# Side-chain changes in a minibinder against an Alteromonadaceae lipoprotein

Target, an ABC-type transport auxiliary lipoprotein component domain-containing protein: MRNWLLVLLLGALSACSSKPISLNYYLLHDPGQSLSQPSRDISAQPTVFLRTLTVPTYLKQRNLSLQLSASQLHFAPDHLWAEPFDNDLTMAFGEALSLQHSVRLRAQSQWTNPAQTEYILDIQIDDFITTYLGDLVLKGTFRLQAPDSQAPQLIQFNYQLPLESDGFAQAVAQMRILVNQLAKDVVAKLEANSESTQPD

Starting binder, 79 residues: MGLIIFESDDPYRVRVLIVDPDPEANFRAFLVFLMKQGVILSSKRIKRLRKLFKTLKPGKTYVVYFDEEKGRWVAREVD

Predicted complex (target, then binder):
Amino acid sequence: MRNWLLVLLLGALSACSSKPISLNYYLLHDPGQSLSQPSRDISAQPTVFLRTLTVPTYLKQRNLSLQLSASQLHFAPDHLWAEPFDNDLTMAFGEALSLQHSVRLRAQSQWTNPAQTEYILDIQIDDFITTYLGDLVLKGTFRLQAPDSQAPQLIQFNYQLPLESDGFAQAVAQMRILVNQLAKDVVAKLEANSESTQPD
Amino acid sequence: MGLIIFESDDPYRVRVLIVDPDPEANFRAFLVFLMKQGVILSSKRIKRLRKLFKTLKPGKTYVVYFDEEKGRWVAREVD
Repeated sequence: MRNWLLVLLLGALSACSSKPISLNYYLLHDPGQSLSQPSRDISAQPTVFLRTLTVPTYLKQRNLSLQLSASQLHFAPDHLWAEPFDNDLTMAFGEALSLQHSVRLRAQSQWTNPAQTEYILDIQIDDFITTYLGDLVLKGTFRLQAPDSQAPQLIQFNYQLPLESDGFAQAVAQMRILVNQLAKDVVAKLEANSESTQPD
Repeated sequence: MGLIIFESDDPYRVRVLIVDPDPEANFRAFLVFLMKQGVILSSKRIKRLRKLFKTLKPGKTYVVYFDEEKGRWVAREVD
């Protein structure tokens, strides 16, 4: 009787053993991206003040998301954003503005306010996902308010790239390309407004 | 339904029974299975996989696998 109970106990202990879970962590911004110079003075760069950036709830999950069909999402259990996605997106967008367009992003915090001379930017992300058709999509709207204008511009965007090779790492790299496209379109509006408002 | 997926530890080598007469239904079910296993295909490989499933016959069992030497998904009928 007692020896049978020890065998059952040993069997139960073995049944509780499991393999280690391997997790993969992703960043949207690129900490490995090199500058041509190790330091540079950005004080003279024009600025834009990011007042709000909103993302859909499925991007507030730590798991990377995939669209399975028109109506269904999947959250990958072992593929995770390393940082809150809205912070990571803000960093990636700021990198795109600074490195590619020489525009400095100032982000809203409880300690910051826009300067009277700054453009105010609001971004609403509606979707940022790999679709069930194998495309990366970035959809939303940005609102740009010039400091000397009462009429803000409201720009809808809908960017799409086919996924060029398999895997989550490739998908994240192509998401970064779509962030670069958004930065380019925002800068195009900043430049158009600056040309129309220059004093003689 | 689309198809029946037999147990597999490897999403890159999967035994399936083709059930639906519509190849698109079978293809969709297999693609969803891959995505739930963390396998995300490029746009070109999705198109090729769709074409592959058009060649598969209902009532037949296949091993659908990624051929690393050819760089593409293939299917082999099994008894």

The site on the target combined strand residues, including Leu66, Leu68, His74 and Asp135, with loops around Tyr132 and from Leu163 to Gly167, the latter leading into helical Phe168. The binder presented its first helix (Arg28, Val32, Met35, Lys36), a loop (Ile40, Ser42) and its second helix (Ser43, Arg45).

All structures and outcomes here were computed by modelling the complex, and none was measured. Each design was compared with its parent, the best design up to that point.

## Arg28Met and Ser43Glu

Predicted affinity decreased with Arg28Met and Ser43Glu. Methionine still lay against the target's Tyr132 but could not make arginine's hydrogen bond to that residue's backbone. Glu43 kept the backbone bond to the target's Leu163 while bringing a negative charge close to Asp135. Either the missing bond or the repulsion could have been responsible.

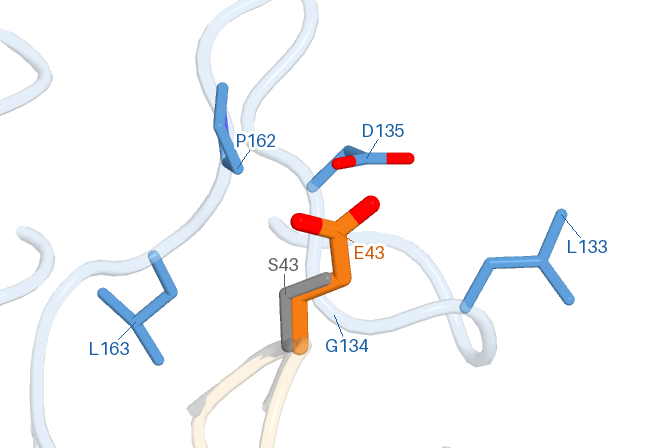
Ser43Glu near the target's Asp135 and Pro162, with the old side chain in gray, the new one in orange and target residues in blue. Throughout, dashed lines are the polar contacts of just the one model drawn; the description keeps to bonds found in a majority of the models.

## Val32Met and Leu41Phe

Val32Met with Leu41Phe gave a large predicted loss. In the first helix, compact Val32 had rested on the target's Leu68, whereas the longer methionine only grazed Leu68, Ser69 and Gln72. Phe41, like the leucine before it, hardly reached the target, so the added bulk bought little contact at either position.

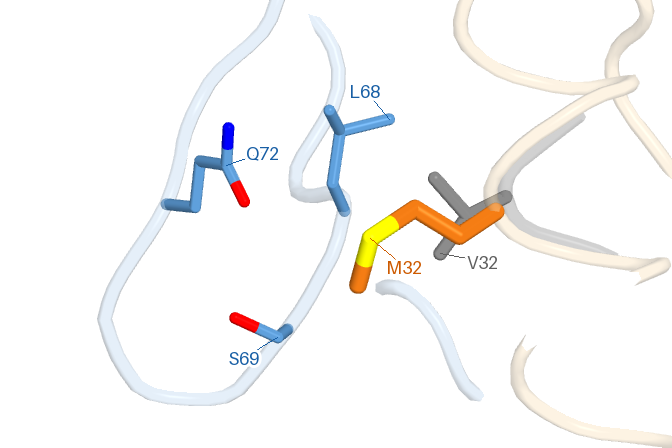
Val32Met with the target's Leu68, Ser69 and Gln72.

## Ile40Ser and Ser43Arg

Ile40Ser and Ser43Arg were computed to be strongly unfavorable. The complex could not be modelled with confidence, leaving no new contacts to interpret. Ile40 had nestled against the target's Leu66, Gly167 and Phe168, and a small polar serine plausibly covered that nonpolar patch poorly. Arginine's own effect remained unknown.

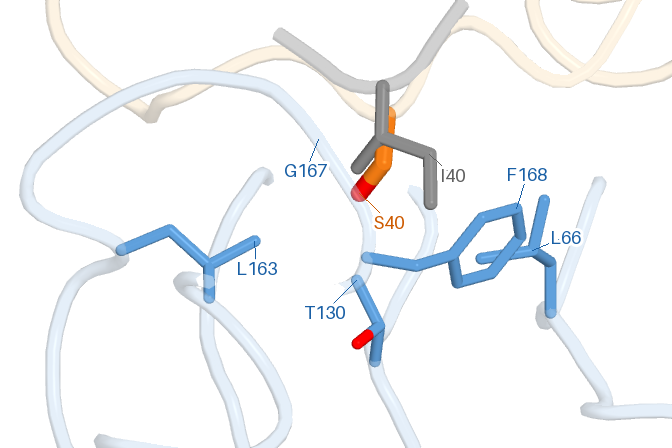
Ile40Ser with the target's Leu66, Gly167 and Phe168.

## Tyr12Arg and Ser43Lys

Predicted affinity increased with Tyr12Arg and Ser43Lys. Loop position 12 had no stable target contact before or after. Lys43 kept serine's contact with the target's Pro162 and backbone bond to Leu163, then added contact with Gly134, a hydrogen bond to the Leu133 backbone and a salt bridge with Asp135. A long, positive side chain beside an acid was the likelier source of the gain, although it was not tested alone. Both changes entered the parent.

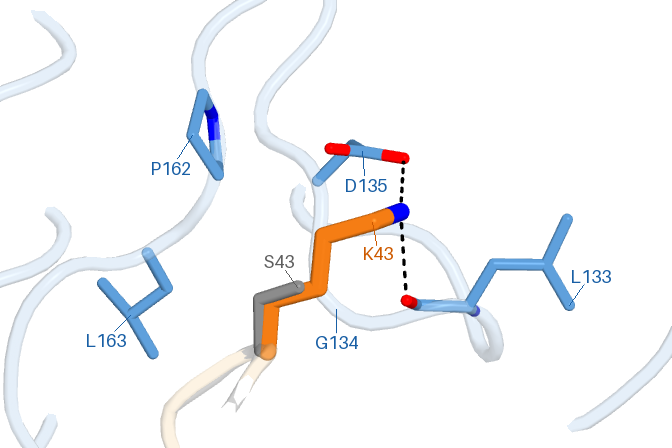
Ser43Lys with the target's Leu133, Asp135 and Pro162.

## Ala29Glu and Ile40Leu

Ala29Glu with Ile40Leu produced a predicted gain. Neither alanine nor glutamate at helix position 29 engaged the target steadily. Leu40 preserved isoleucine's contacts, including the backbone bond to the target's Gly167, and also reached Leu163, while the binder's Met35 picked up Leu66. Moving the branch point one carbon outward seemed to fit the patch better at the same size. Both changes were carried forward.

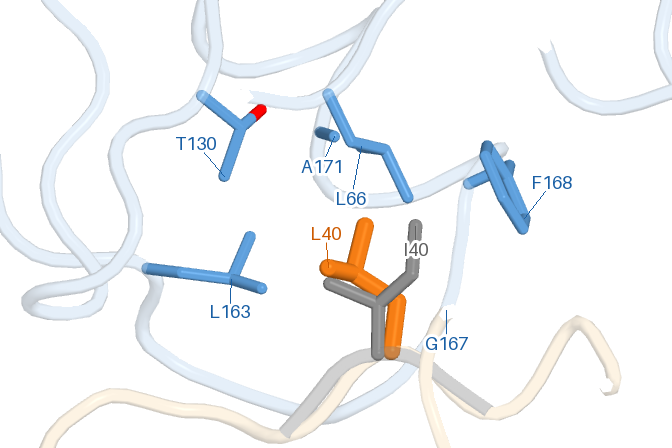
Ile40Leu among the target's Leu66, Leu163, Gly167 and Phe168.

## Leu31Val and Ser42Thr

Leu31Val and Ser42Thr were expected to hurt considerably. Val31 gave up a faint contact with the target's Tyr132. Thr42 still met Ser165 but lost Glu164 and the backbone hydrogen bond to Asp166. The binder's Leu40 also left Leu163 and switched its backbone bond from Gly167 to Asp166, suggesting that threonine's extra methyl group had shifted the loop.

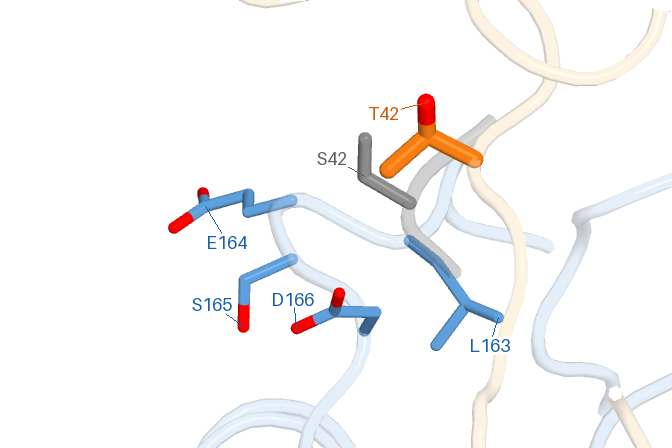
Ser42Thr beside the target's loop from Leu163 to Asp166.

## Arg12Phe and Leu41Phe

A large predicted loss followed Arg12Phe and Leu41Phe. Arg12 had brushed the target's Asp166 in this parent, and phenylalanine made no lasting contact. Phe41 again stayed peripheral, while neighboring Leu40 traded the target's Leu66 for Thr130. These modest shifts did not readily explain so large a drop.

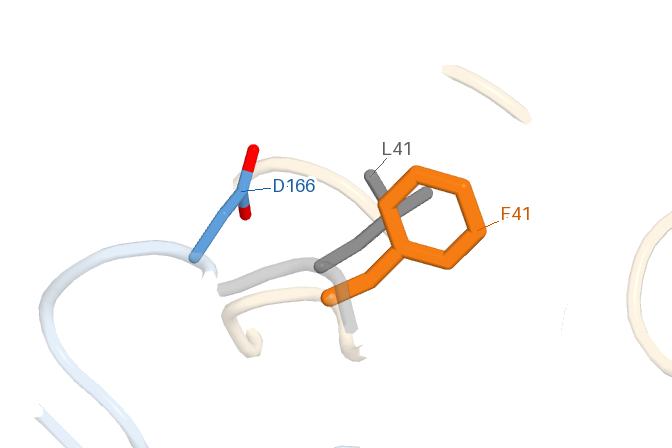
Leu41Phe near the target's Asp166.

## Leu40Phe and Arg45Asn

Predicted affinity fell sharply with Leu40Phe and Arg45Asn. Phe40 extended to the target's Thr130 and Ala171, but the binder's Val32 lost Leu68, Met35 lost Leu66, and Lys43 lost its bond to Leu133. Asn45 replaced the salt bridge to the target's Asp166 with a neutral hydrogen bond. The ring may have nudged the binder out of place, though the missing charge could also have accounted for the result.

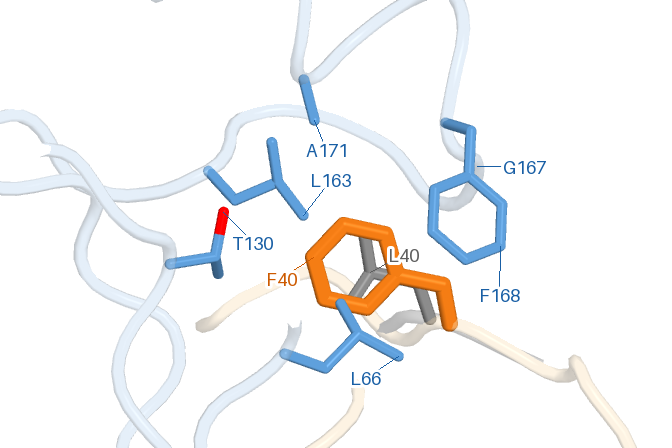
Leu40Phe with the target's Leu66, Thr130, Phe168 and Ala171.

## Lys36Met and Leu40Tyr

Lys36Met with Leu40Tyr was computed to be highly unfavorable. Met36 touched the target's Leu68 as well as His74, and Tyr40 added a hydrogen bond to Thr130. Yet, as with Phe40, the binder's Met35 came off Leu66 and Lys43 lost its bond to Leu133. The repetition suggested that a ring at position 40 gained local contact at the expense of the wider fit.

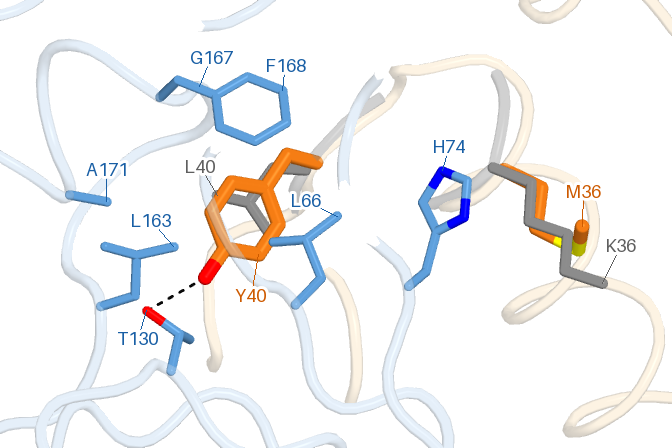
Leu40Tyr and Lys36Met with the target's Leu66, His74, Thr130 and Phe168.

## Ser42Asn and Lys43Asp

Ser42Asn and Lys43Asp brought a steep predicted loss. Asn42 added contact with the target's Leu163 and a hydrogen bond to the Glu164 backbone. Asp43, however, lost everything lysine had made, including the backbone bond to Leu163, and set a like charge beside Asp135. Exchanging attraction for repulsion was the most plausible cause.

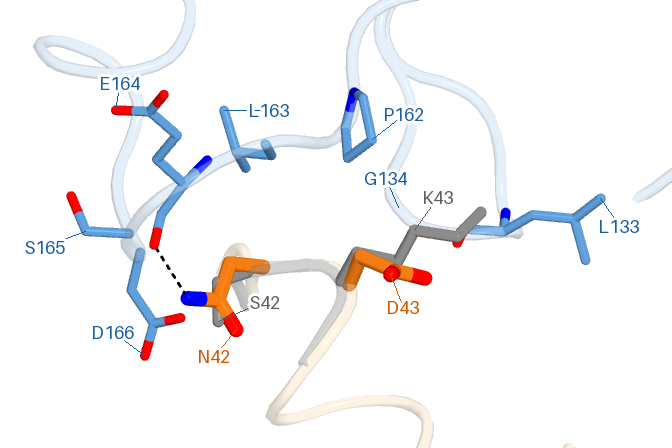
Lys43Asp and Ser42Asn with the target's Gly134, Pro162, Leu163 and Glu164.

## Ser42Lys and Lys43Tyr

Predicted affinity decreased greatly with Ser42Lys and Lys43Tyr. Lys42 reached the target's Leu163 but formed no salt bridge with nearby Glu164 or Asp166. Tyr43 covered Gly134, Asp135 and Pro162 without lysine's salt bridge or its bond to Leu133. A positive charge one position earlier apparently could not stand in for them.

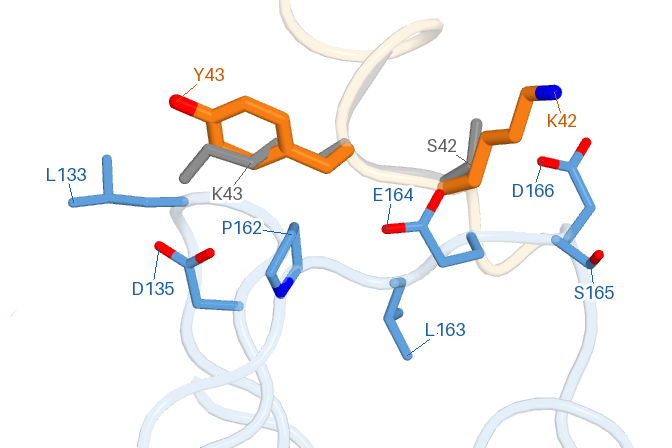
Lys43Tyr and Ser42Lys with the target's Asp135, Pro162, Glu164 and Asp166.

## Leu40Ala and Leu41Phe

Leu40Ala with Leu41Phe was expected to hurt badly. Ala40 retained the backbone bond to the target's Gly167 and contact with Phe168, but was too short for Leu66 and Leu163. Phe41 now leaned on Asp166 and new hydrogen bonds appeared nearby, probably too little to make up for the underfilled patch.

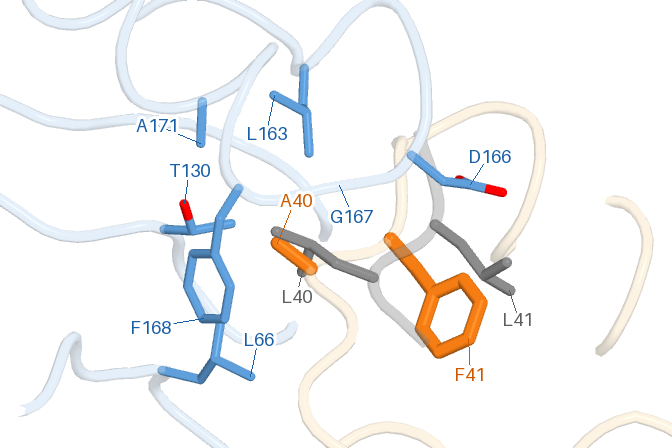
Leu40Ala and Leu41Phe with the target's Leu66, Leu163, Asp166 and Phe168.

## Lys36Asn and Arg45Tyr

Lys36Asn and Arg45Tyr gave a large predicted loss. Asn36 hydrogen-bonded to the target's His74 and touched Pro77, while the first helix rearranged its contacts and the binder's Met35 left Leu68. Tyr45 stayed against the target's Asp166 but had no charge for a salt bridge. Both the altered pose and the lost charge pairing may have contributed.

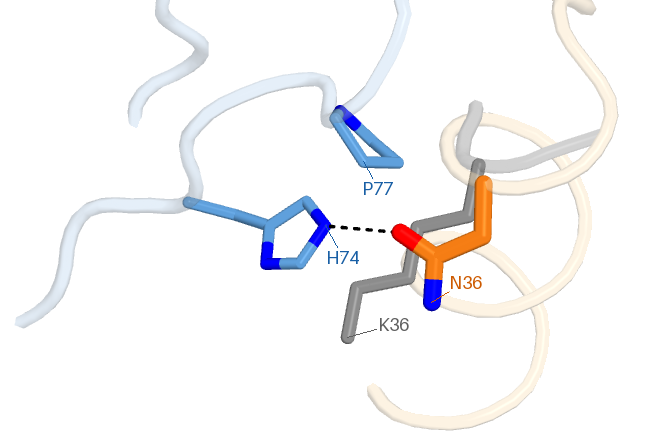
Lys36Asn with the target's His74 and Pro77, the old binder laid onto the new pose.

## Leu31His and Leu41Ile

Leu31His with Leu41Ile was computed to be favorable. His31, like leucine, only skimmed the target's Tyr132. Ile41 settled against Asp166, which leucine had merely grazed, while the binder's Ser42 lost contact with Glu164. Isoleucine's branching near the backbone may have steadied the loop, but the contacts explained the gain only weakly. Both changes joined the parent.

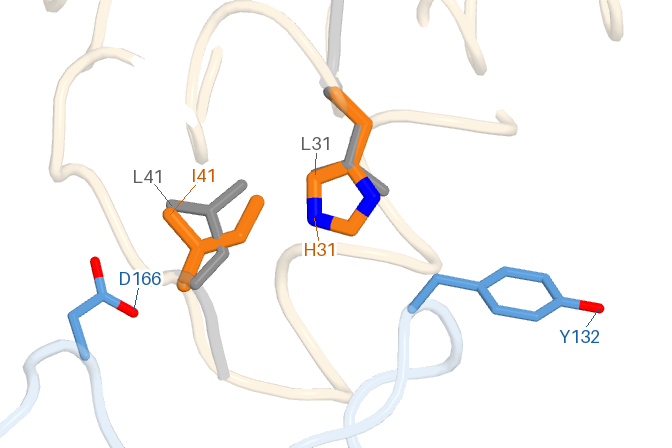
Leu41Ile and Leu31His with the target's Asp166 and Tyr132.

## Leu40Ser and Ile41Leu

Predicted affinity dropped steeply with Leu40Ser and Ile41Leu. Ser40 kept its backbone bond and its contacts with the target's Gly167 and Phe168 but, like alanine, missed Leu66 and Leu163. Leu41 returned to its loose position near Asp166. The backbone bond at position 40 seemed insufficient without a nonpolar side chain to fill the patch.

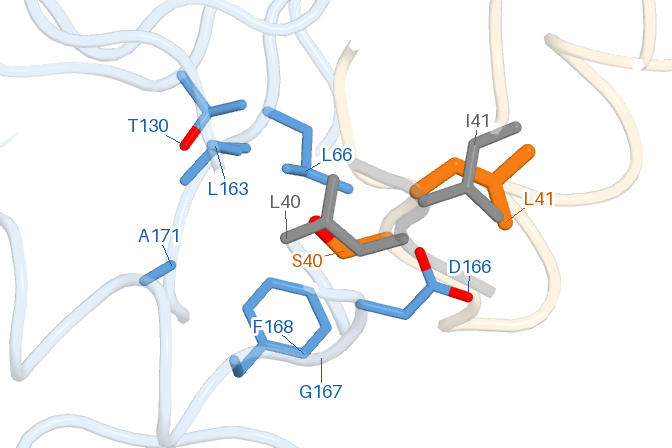
Leu40Ser and Ile41Leu with the target's Leu66, Leu163, Asp166 and Phe168.

## Ser42Asn and Arg45Met

Ser42Asn with Arg45Met was computed to be very unfavorable. Asn42 again bonded to the backbone of the target's Glu164, but Met45 scarcely reached Asp166, and the binder's Val32 and Lys36 both lost Leu68. Methionine offered length without charge, so the vanished salt bridge was a likely cause, although asparagine could have shared the blame.

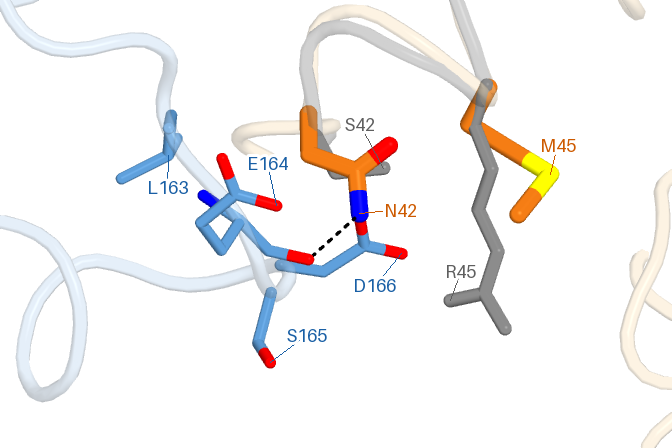
Ser42Asn and Arg45Met along the target's loop from Leu163 to Asp166.

## Gly38His and Lys43Phe

A large predicted loss came with Gly38His and Lys43Phe. In the binder's loop, His38 met the target's Ala76, Pro77, His79 and Phe168, where glycine had made little contact. Phe43, like tyrosine, covered lysine's surface but lacked the salt bridge to Asp135 and the bond to Leu133. Those losses probably mattered, and replacing a flexible glycine may also have strained the loop.

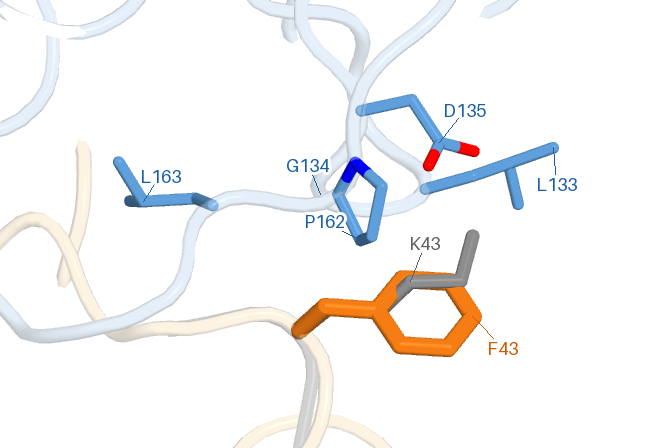
Lys43Phe with the target's Leu133, Asp135 and Pro162.

## The final design and what the target wants

The best design carried Tyr12Arg, Ala29Glu, Leu31His, Ile40Leu, Leu41Ile and Ser43Lys. Its predicted affinity was far above that of the starting binder, and its interface was modelled with confidence.

Final binder: MGLIIFESDDPRRVRVLIVDPDPEANFREFHVFLMKQGVLISKKRIKRLRKLFKTLKPGKTYVVYFDEEKGRWVAREVD

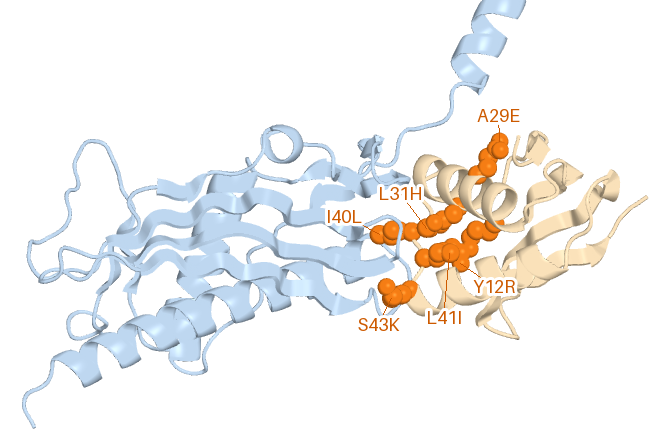
The final complex, with the target in pale blue, the binder in pale orange and the side chains that differ from the start as orange spheres.

Changes always came in pairs, so the preferences at single positions were inferences. The predictions favored a medium-sized aliphatic side chain at binder position 40, preferably leucine, against the target's Leu66, Leu163 and Phe168. They favored positive charges facing the target's aspartates, Lys43 at Asp135 and Arg45 at Asp166. Between these, Ile41 and a small Ser42 accompanied backbone bonds from binder positions 40, 42 and 43 to the target's Gly167, Asp166 and Leu163. In the first helix, the binder's Val32, Met35 and Lys36 covered the target's Leu66, Leu68 and His74, while positions 12, 29 and 31 contributed little direct contact.

The predictions argued against small or aromatic residues at binder position 40, phenylalanine at 41, anything tried that was larger than serine at 42, acids or rings at 43, and neutral residues at 45. They favored a close fit with matched charges over simply adding contacts.